The HigB family toxin of Persicobacter, from a type II toxin-antitoxin system, offers a site where oily and charged groups lie close together. An antibody must cover helical residues such as Trp29 and the loop around Pro49 and Gln50 while accommodating Lys45, Asp52, Arg64 and Asp93, whose charges are costly to take out of water without a partner. All structures and outcomes here are computational predictions, judged at the interface rather than measured.

The target sequence is: MRRVHIISRPVLKAFVVKYPDSKSALDSWWQISSHSYWQSWSELKSVFPQADKVGDKVIFNIGRAYRLICRLKFGTNRTTLFVLWLGHHNAYDKLDIKKL

The starting antibody Fv is: VH: QVQLVQSGAEVKKPGASVKVSCKASGYNFTRFFIHWVRQAPGQRLEWMGDIDLIFLEPGYNQKFKGRVTITRDTSASTAYMELSSLRSEDTAVYYCARDFDKRLDSWGQGTLVTVSS VL: DIVMTQSPLSLPVTPGEPASISCRSRQSLRRNGLPDKLAWYLQKPGQSPQLLIYKASNRFSGVPDRFSGSGSGTDFTLKISRVEAEDVGVYYCFQSFESPYTFGGGTKLEIK

Co-folded model of the target and the binder:
Amino acid sequence: MRRVHIISRPVLKAFVVKYPDSKSALDSWWQISSHSYWQSWSELKSVFPQADKVGDKVIFNIGRAYRLICRLKFGTNRTTLFVLWLGHHNAYDKLDIKKL
Amino acid sequence: QVQLVQSGAEVKKPGASVKVSCKASGYNFTRFFIHWVRQAPGQRLEWMGDIDLIFLEPGYNQKFKGRVTITRDTSASTAYMELSSLRSEDTAVYYCARDFDKRLDSWGQGTLVTVSS
Amino acid sequence: DIVMTQSPLSLPVTPGEPASISCRSRQSLRRNGLPDKLAWYLQKPGQSPQLLIYKASNRFSGVPDRFSGSGSGTDFTLKISRVEAEDVGVYYCFQSFESPYTFGGGTKLEIK
């Protein structure tokens, strides 16, 4: 089983430039996720208890102010997170996750 | 066995501050939010705030207008709630509770804070 | 703030009979198809609150199956199929959908 793969780091970096106060929370999320070996939703949920799932999409809290939405794929040898959306929780509250 | 043990009862004068502790055991303290909830005599439960122990960020009910500060000491597996500028209407039992997925599934025994002149 | 309204405020029940408690939110607690963030707590006399139901209808571990939750959106119900003496206390609904999180006013269940 290989480490969780996250696609794509440039989106995260661009967000930190725009919202510097997100850096600490995003770095923590990255370190935890990229060193994980999740094989199930239950394992992901044990690491991020506040995460929500809608279909194949997972919503993470990034600190209190931000939300990260990824498409979650549990592959045979590796779980992959595809970054779909990252933004302030106020924008998240108005989002239609189905259209991502 | 999950356990949250709070500090003892306090008697305070108006204008003072109180700091209530909540020591956790039986689980990984850094994986769960801790919430603070109070209950004035004969009143409903009232949410005061919480702290995210993954990202170390507190969140507050704005009703308290910055009088509440929620902190932690990770090495002691202990969360704290400090309420400043106390008023008689702050007389209440103060609870801490562990959060998993917005489930407050383990509660401390409560701490009575009495504010009287 | 999302106002949570419970009814009845007081509920005297004969042991062995069913009980039903209503909770209504001023706003829908449903977003993006996620389960409603509505929980039920029991506070027995002299005790801390204890979790009974989460996500509107899920029974917490160790809670007897005579307790059930139902409803969605703005209207939620806690039912006790057969009340026992140990069920005495105050029942609170709680929304964790939007900060500040709020409790209902409580329903005091008593044995008559």

Numbering runs sequentially along each chain. Antibody residues are marked HC (heavy chain) or LC (light chain), and unmarked residues belong to the target. Each trial is compared with the incumbent, the best design so far.

The first trial combines HC Phe33→Ile with HC Phe55→Trp, and predicted affinity falls. In the incumbent, HC Phe33 rests against Gln50, while HC Phe55 lies across Ala25, Ser28, Trp29, Asn61 and Gly63. The variant has no reliable pose. Losing one ring or enlarging the other could spoil the fit, but the two effects cannot be separated.

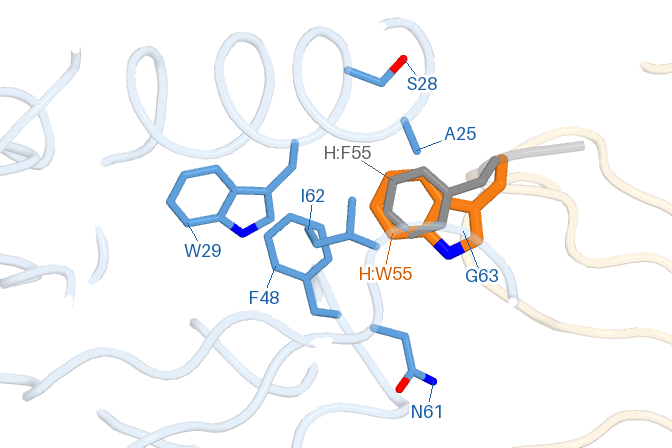
HC Phe55→Trp near Ala25, Ser28, Trp29 and Asn61, with the old side chain gray, the new one orange and target residues blue. Each close-up shows one of several predicted models, with close polar atoms joined by dashes; only those that persist from model to model count as bonds in the text.

HC Asp50→Pro, in CDR-H2, scores far below the incumbent. The aspartate forms a salt bridge with Arg64, and with proline the complex cannot be placed confidently. Proline removes the charge and constrains the backbone, either of which could matter.

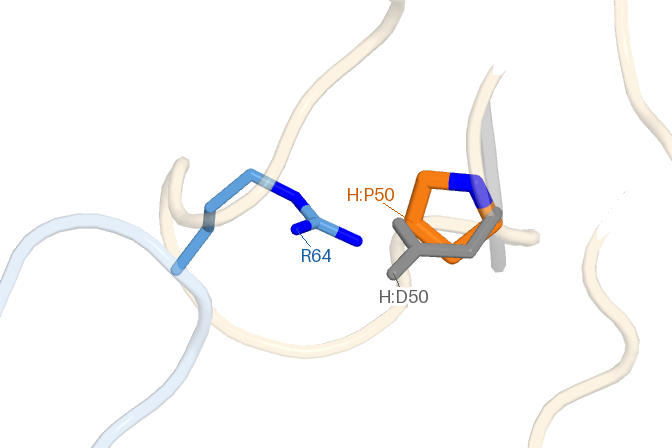
HC Asp50→Pro beside Arg64, with the variant laid onto the earlier design's pose.

With HC Pro58→Thr, the modelled interaction gets stronger, and the change is kept. The backbone hydrogen bond to Arg64 persists, and new packing appears elsewhere: HC Arg31 on Val47, HC Phe32 on Pro49 and HC Phe100 on Lys45. Releasing proline's constraint may let the heavy chain settle closer.

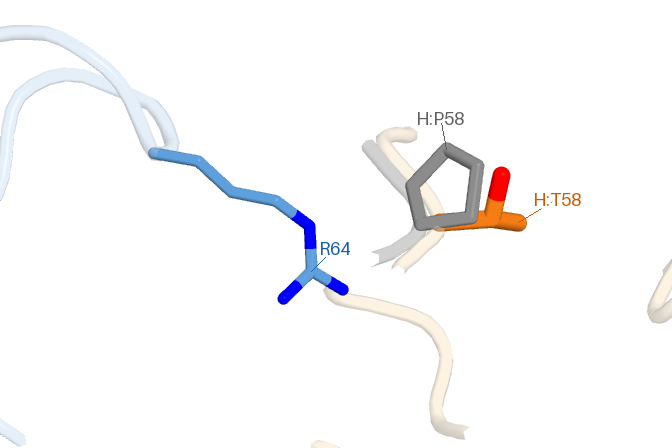
HC Pro58→Thr beside Arg64.

Pairing HC Ile51→Ser with HC Asp101→Glu gives a much poorer predicted binder. HC Ile51 only grazes Arg64, whereas HC Asp101, in CDR-H3, forms a salt bridge with Lys45 while sitting near the like charge of Asp52. No dependable pose emerges. A longer acid might worsen that repulsion, or serine might weaken support for CDR-H2.

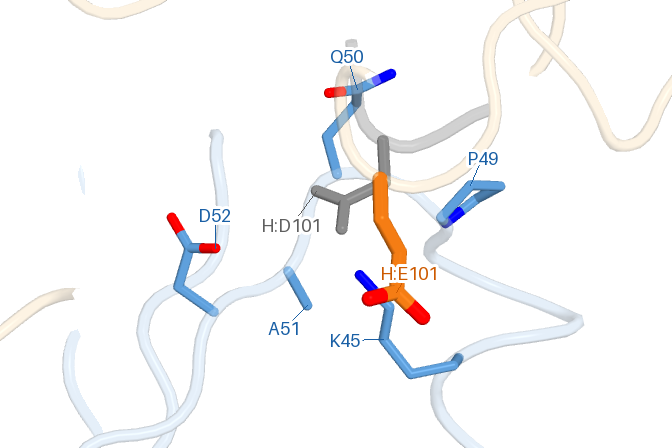
HC Asp101→Glu near Lys45 and Asp52.

HC Arg31→Val, in CDR-H1, is expected to enhance affinity and joins the incumbent. Arginine packs against Val47, and valine touches both Val47 and Pro49. A compact hydrocarbon plausibly suits these nonpolar neighbors better than a long, charged chain. LC Asn32 also gains a hydrogen bond to the backbone of Tyr92.

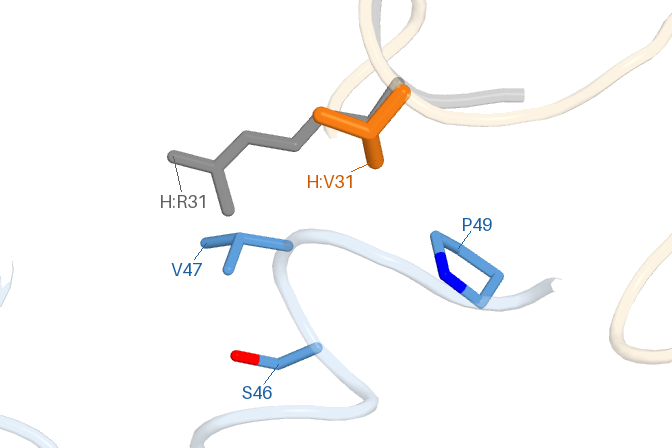
HC Arg31→Val near Ser46, Val47 and Pro49.

LC Asn32→Pro, in CDR-L1, leaves predicted affinity about level, so the incumbent stays. Asparagine hydrogen-bonds to the backbones of Tyr92 and Leu95 and packs against Tyr92 and Ile97; proline makes no lasting contact. However, LC Arg31 takes over the hydrogen bonds and the Tyr92 packing, which probably offsets the loss.

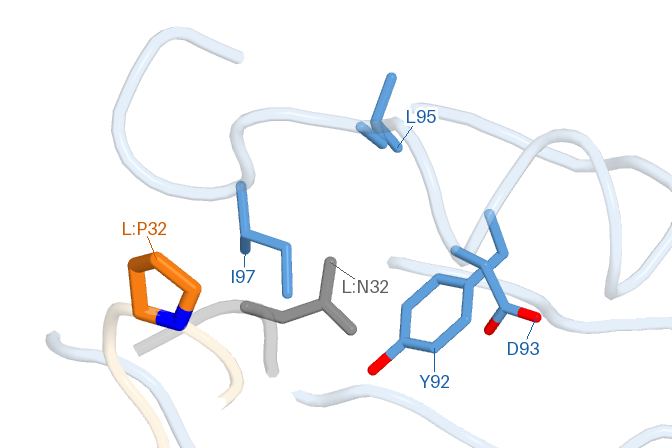
LC Asn32→Pro near Tyr92, Leu95 and Ile97.

When HC Asp50→Asn accompanies HC Phe100→Leu, predicted affinity falls sharply. The incumbent holds Arg64 through HC Asp50's salt bridge and backbone hydrogen bond, and lays HC Phe100 against Lys45 and Pro49. The variant yields no trustworthy pose. It gives up both a charge and an aromatic face, so neither alone can be blamed.

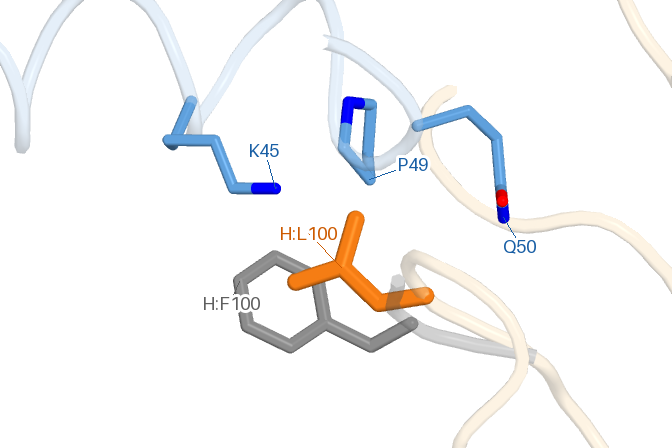
HC Phe100→Leu near Lys45, Pro49 and Gln50, with the variant laid onto the earlier design's pose.

HC Asp99→His, in CDR-H3, makes the modelled interaction much weaker. The aspartate's hydrogen bond to Gln50 gives way to packing and a backbone hydrogen bond, while LC Asn32 loses its Tyr92 packing and its bond to Leu95. Histidine still reaches Gln50, but apparently cannot do the carboxylate's job.

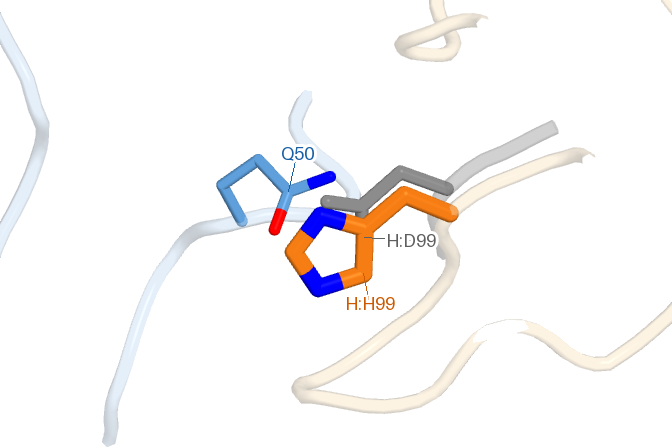
HC Asp99→His beside Gln50.

HC Asp52→Glu, in CDR-H2, scores far below the incumbent. Both acids merely brush Arg64, so the contacts do not explain the drop.

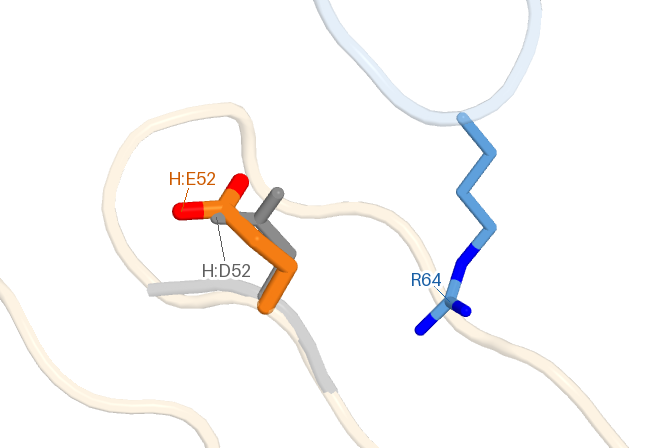
HC Asp52→Glu beside Arg64.

With HC Thr30→Ser and LC Lys37→Arg together, predicted affinity rises, and both are carried forward. Neither residue at HC 30 touches the target consistently, and LC Arg37 retains the lysine's salt bridge to Asp52. Arginine's flat guanidinium group can pair well with a carboxylate, but neither change is tested alone, so the credit stays unassigned.

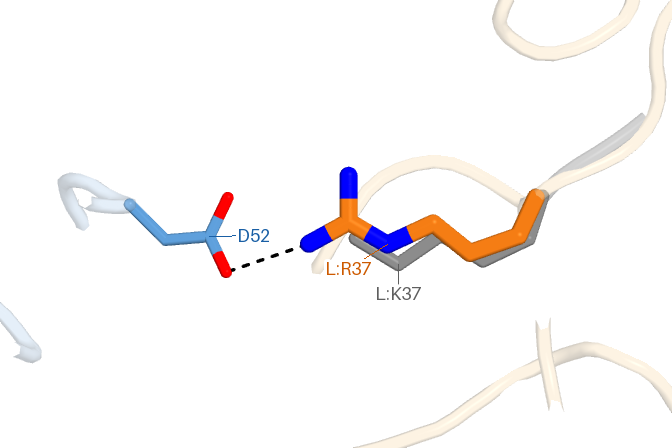
LC Lys37→Arg beside Asp52.

HC Phe33→Met, in CDR-H1, is expected to reduce affinity greatly. Methionine still packs against Gln50, but HC Val31 leaves Pro49, HC Asp50 loses its backbone bond to Arg64, and LC Lys55 comes near the like charge of Lys45. The rigid ring may help position its neighbors in a way that a flexible chain cannot.

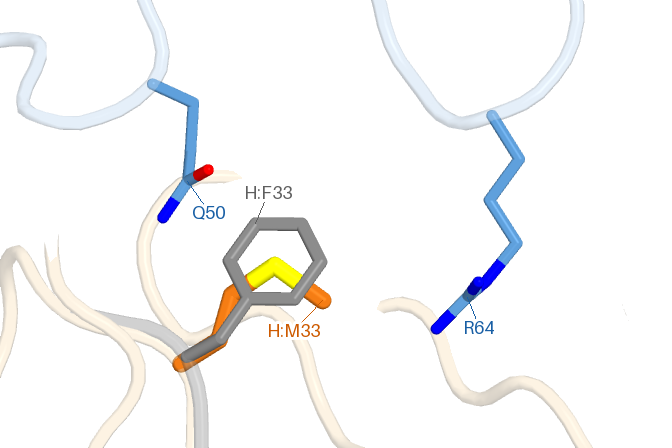
HC Phe33→Met near Gln50 and Arg64.

HC Asp50→Gln is a far poorer predicted binder. The neutral amide keeps neither interaction with Arg64. HC Glu57 also loses a backbone bond to that arginine, HC Phe55 slips from Asn61, and HC Val31 from Pro49. The salt bridge seems to steady much of the surrounding interface.

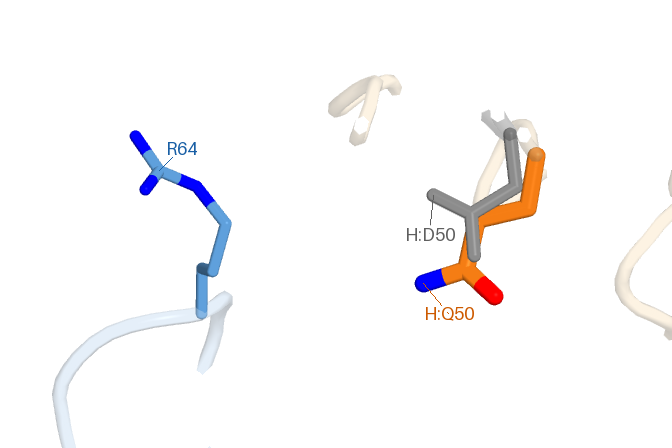
HC Asp50→Gln beside Arg64.

LC Leu34→Arg, in CDR-L1, scores below the incumbent. Leucine packs against Asp52 and Val54. Arginine does too, adding a salt bridge to Asp52 plus packing and a hydrogen bond with Tyr92. More contacts need not help: Asp52 already pairs with LC Arg37, and a second positive charge there may cost more than it returns.

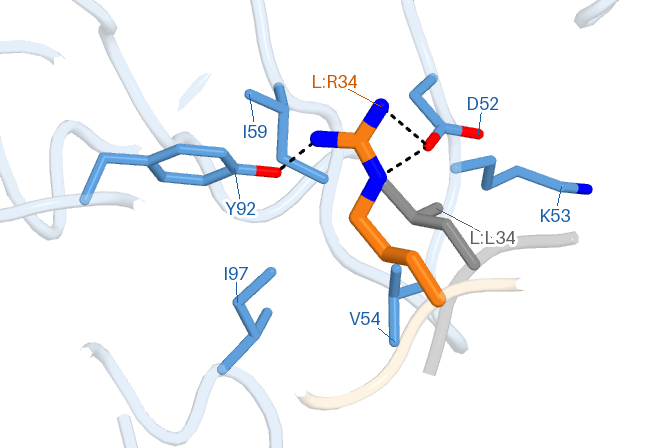
LC Leu34→Arg near Asp52, Val54 and Tyr92.

With HC Asp99→Thr, predicted affinity falls steeply. Threonine hardly reaches Gln50, so the aspartate's hydrogen bond disappears, although LC Asn32 gains one to Tyr92. Since the larger histidine also fares badly, the carboxylate probably matters more than size alone.

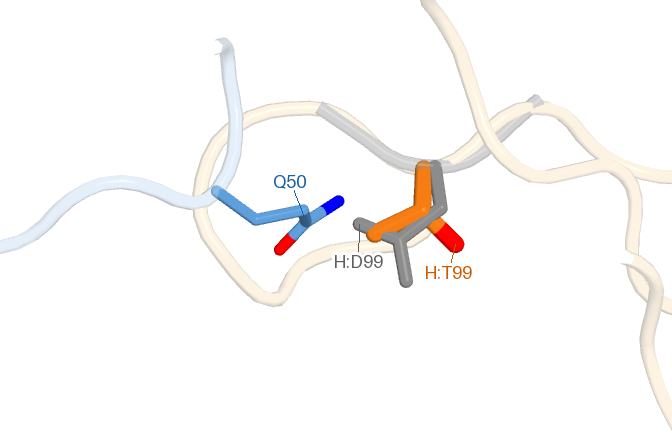
HC Asp99→Thr beside Gln50.

HC Asp50→Gly leaves the modelled interaction far weaker. Glycine has no steady contact with Arg64, and HC Phe55 comes away from Trp29. Every replacement tried here removes the negative charge, which makes the lost salt bridge the likeliest common cause.

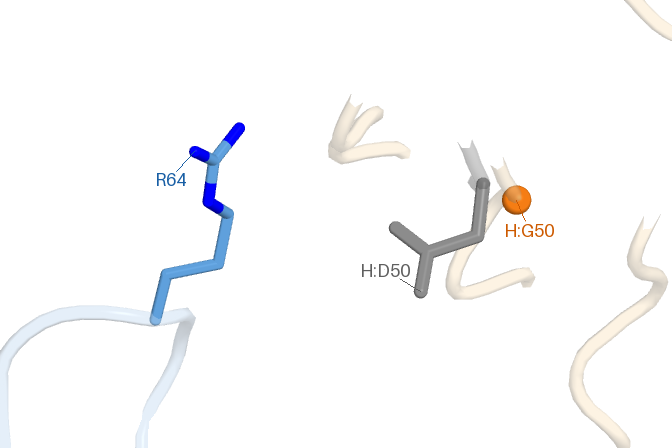
HC Asp50→Gly beside Arg64.

The best design overall carries HC Thr30→Ser, HC Arg31→Val, HC Pro58→Thr and LC Lys37→Arg. It scores far above the starting antibody, and its interface is predicted with confidence.

Its sequence is: VH: QVQLVQSGAEVKKPGASVKVSCKASGYNFSVFFIHWVRQAPGQRLEWMGDIDLIFLETGYNQKFKGRVTITRDTSASTAYMELSSLRSEDTAVYYCARDFDKRLDSWGQGTLVTVSS VL: DIVMTQSPLSLPVTPGEPASISCRSRQSLRRNGLPDRLAWYLQKPGQSPQLLIYKASNRFSGVPDRFSGSGSGTDFTLKISRVEAEDVGVYYCFQSFESPYTFGGGTKLEIK

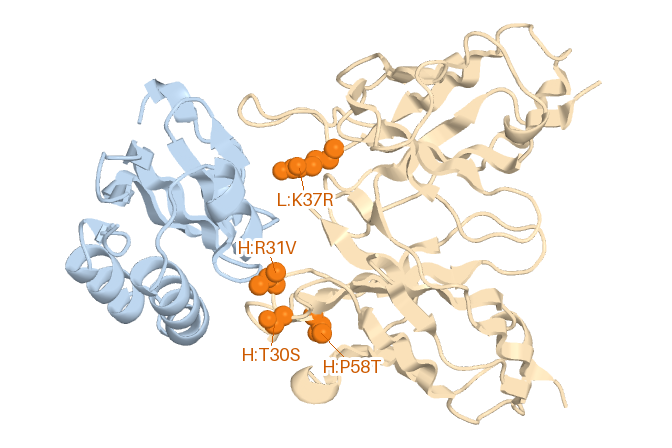
The whole final complex, with the target pale blue, the binder pale orange and side chains that differ from the start as orange spheres.

For this target, the predictions favor aspartate at HC 50 to pair with Arg64, supported by backbone hydrogen bonds from HC Glu57 and HC Thr58. At Gln50 they favor HC Asp99 for hydrogen bonding and HC Phe33 for packing. The patch around Pro49 suits nonpolar side chains, with a compact valine at HC 31. HC Phe55 near Trp29, and HC Phe100 and HC Asp101 at Lys45, also carry the modelled interface, though they are changed only in paired trials. On the light chain, the favored arrangement puts a positive charge at LC 37 against Asp52 and leucine at LC 34, with LC 31 or LC 32 bonding to the backbone around Tyr92.

The predictions disfavor removing the acid at HC 50 or HC 99, lengthening HC Asp52, giving up the ring at HC 33, restoring proline at HC 58, and placing arginine at HC 31 or LC 34.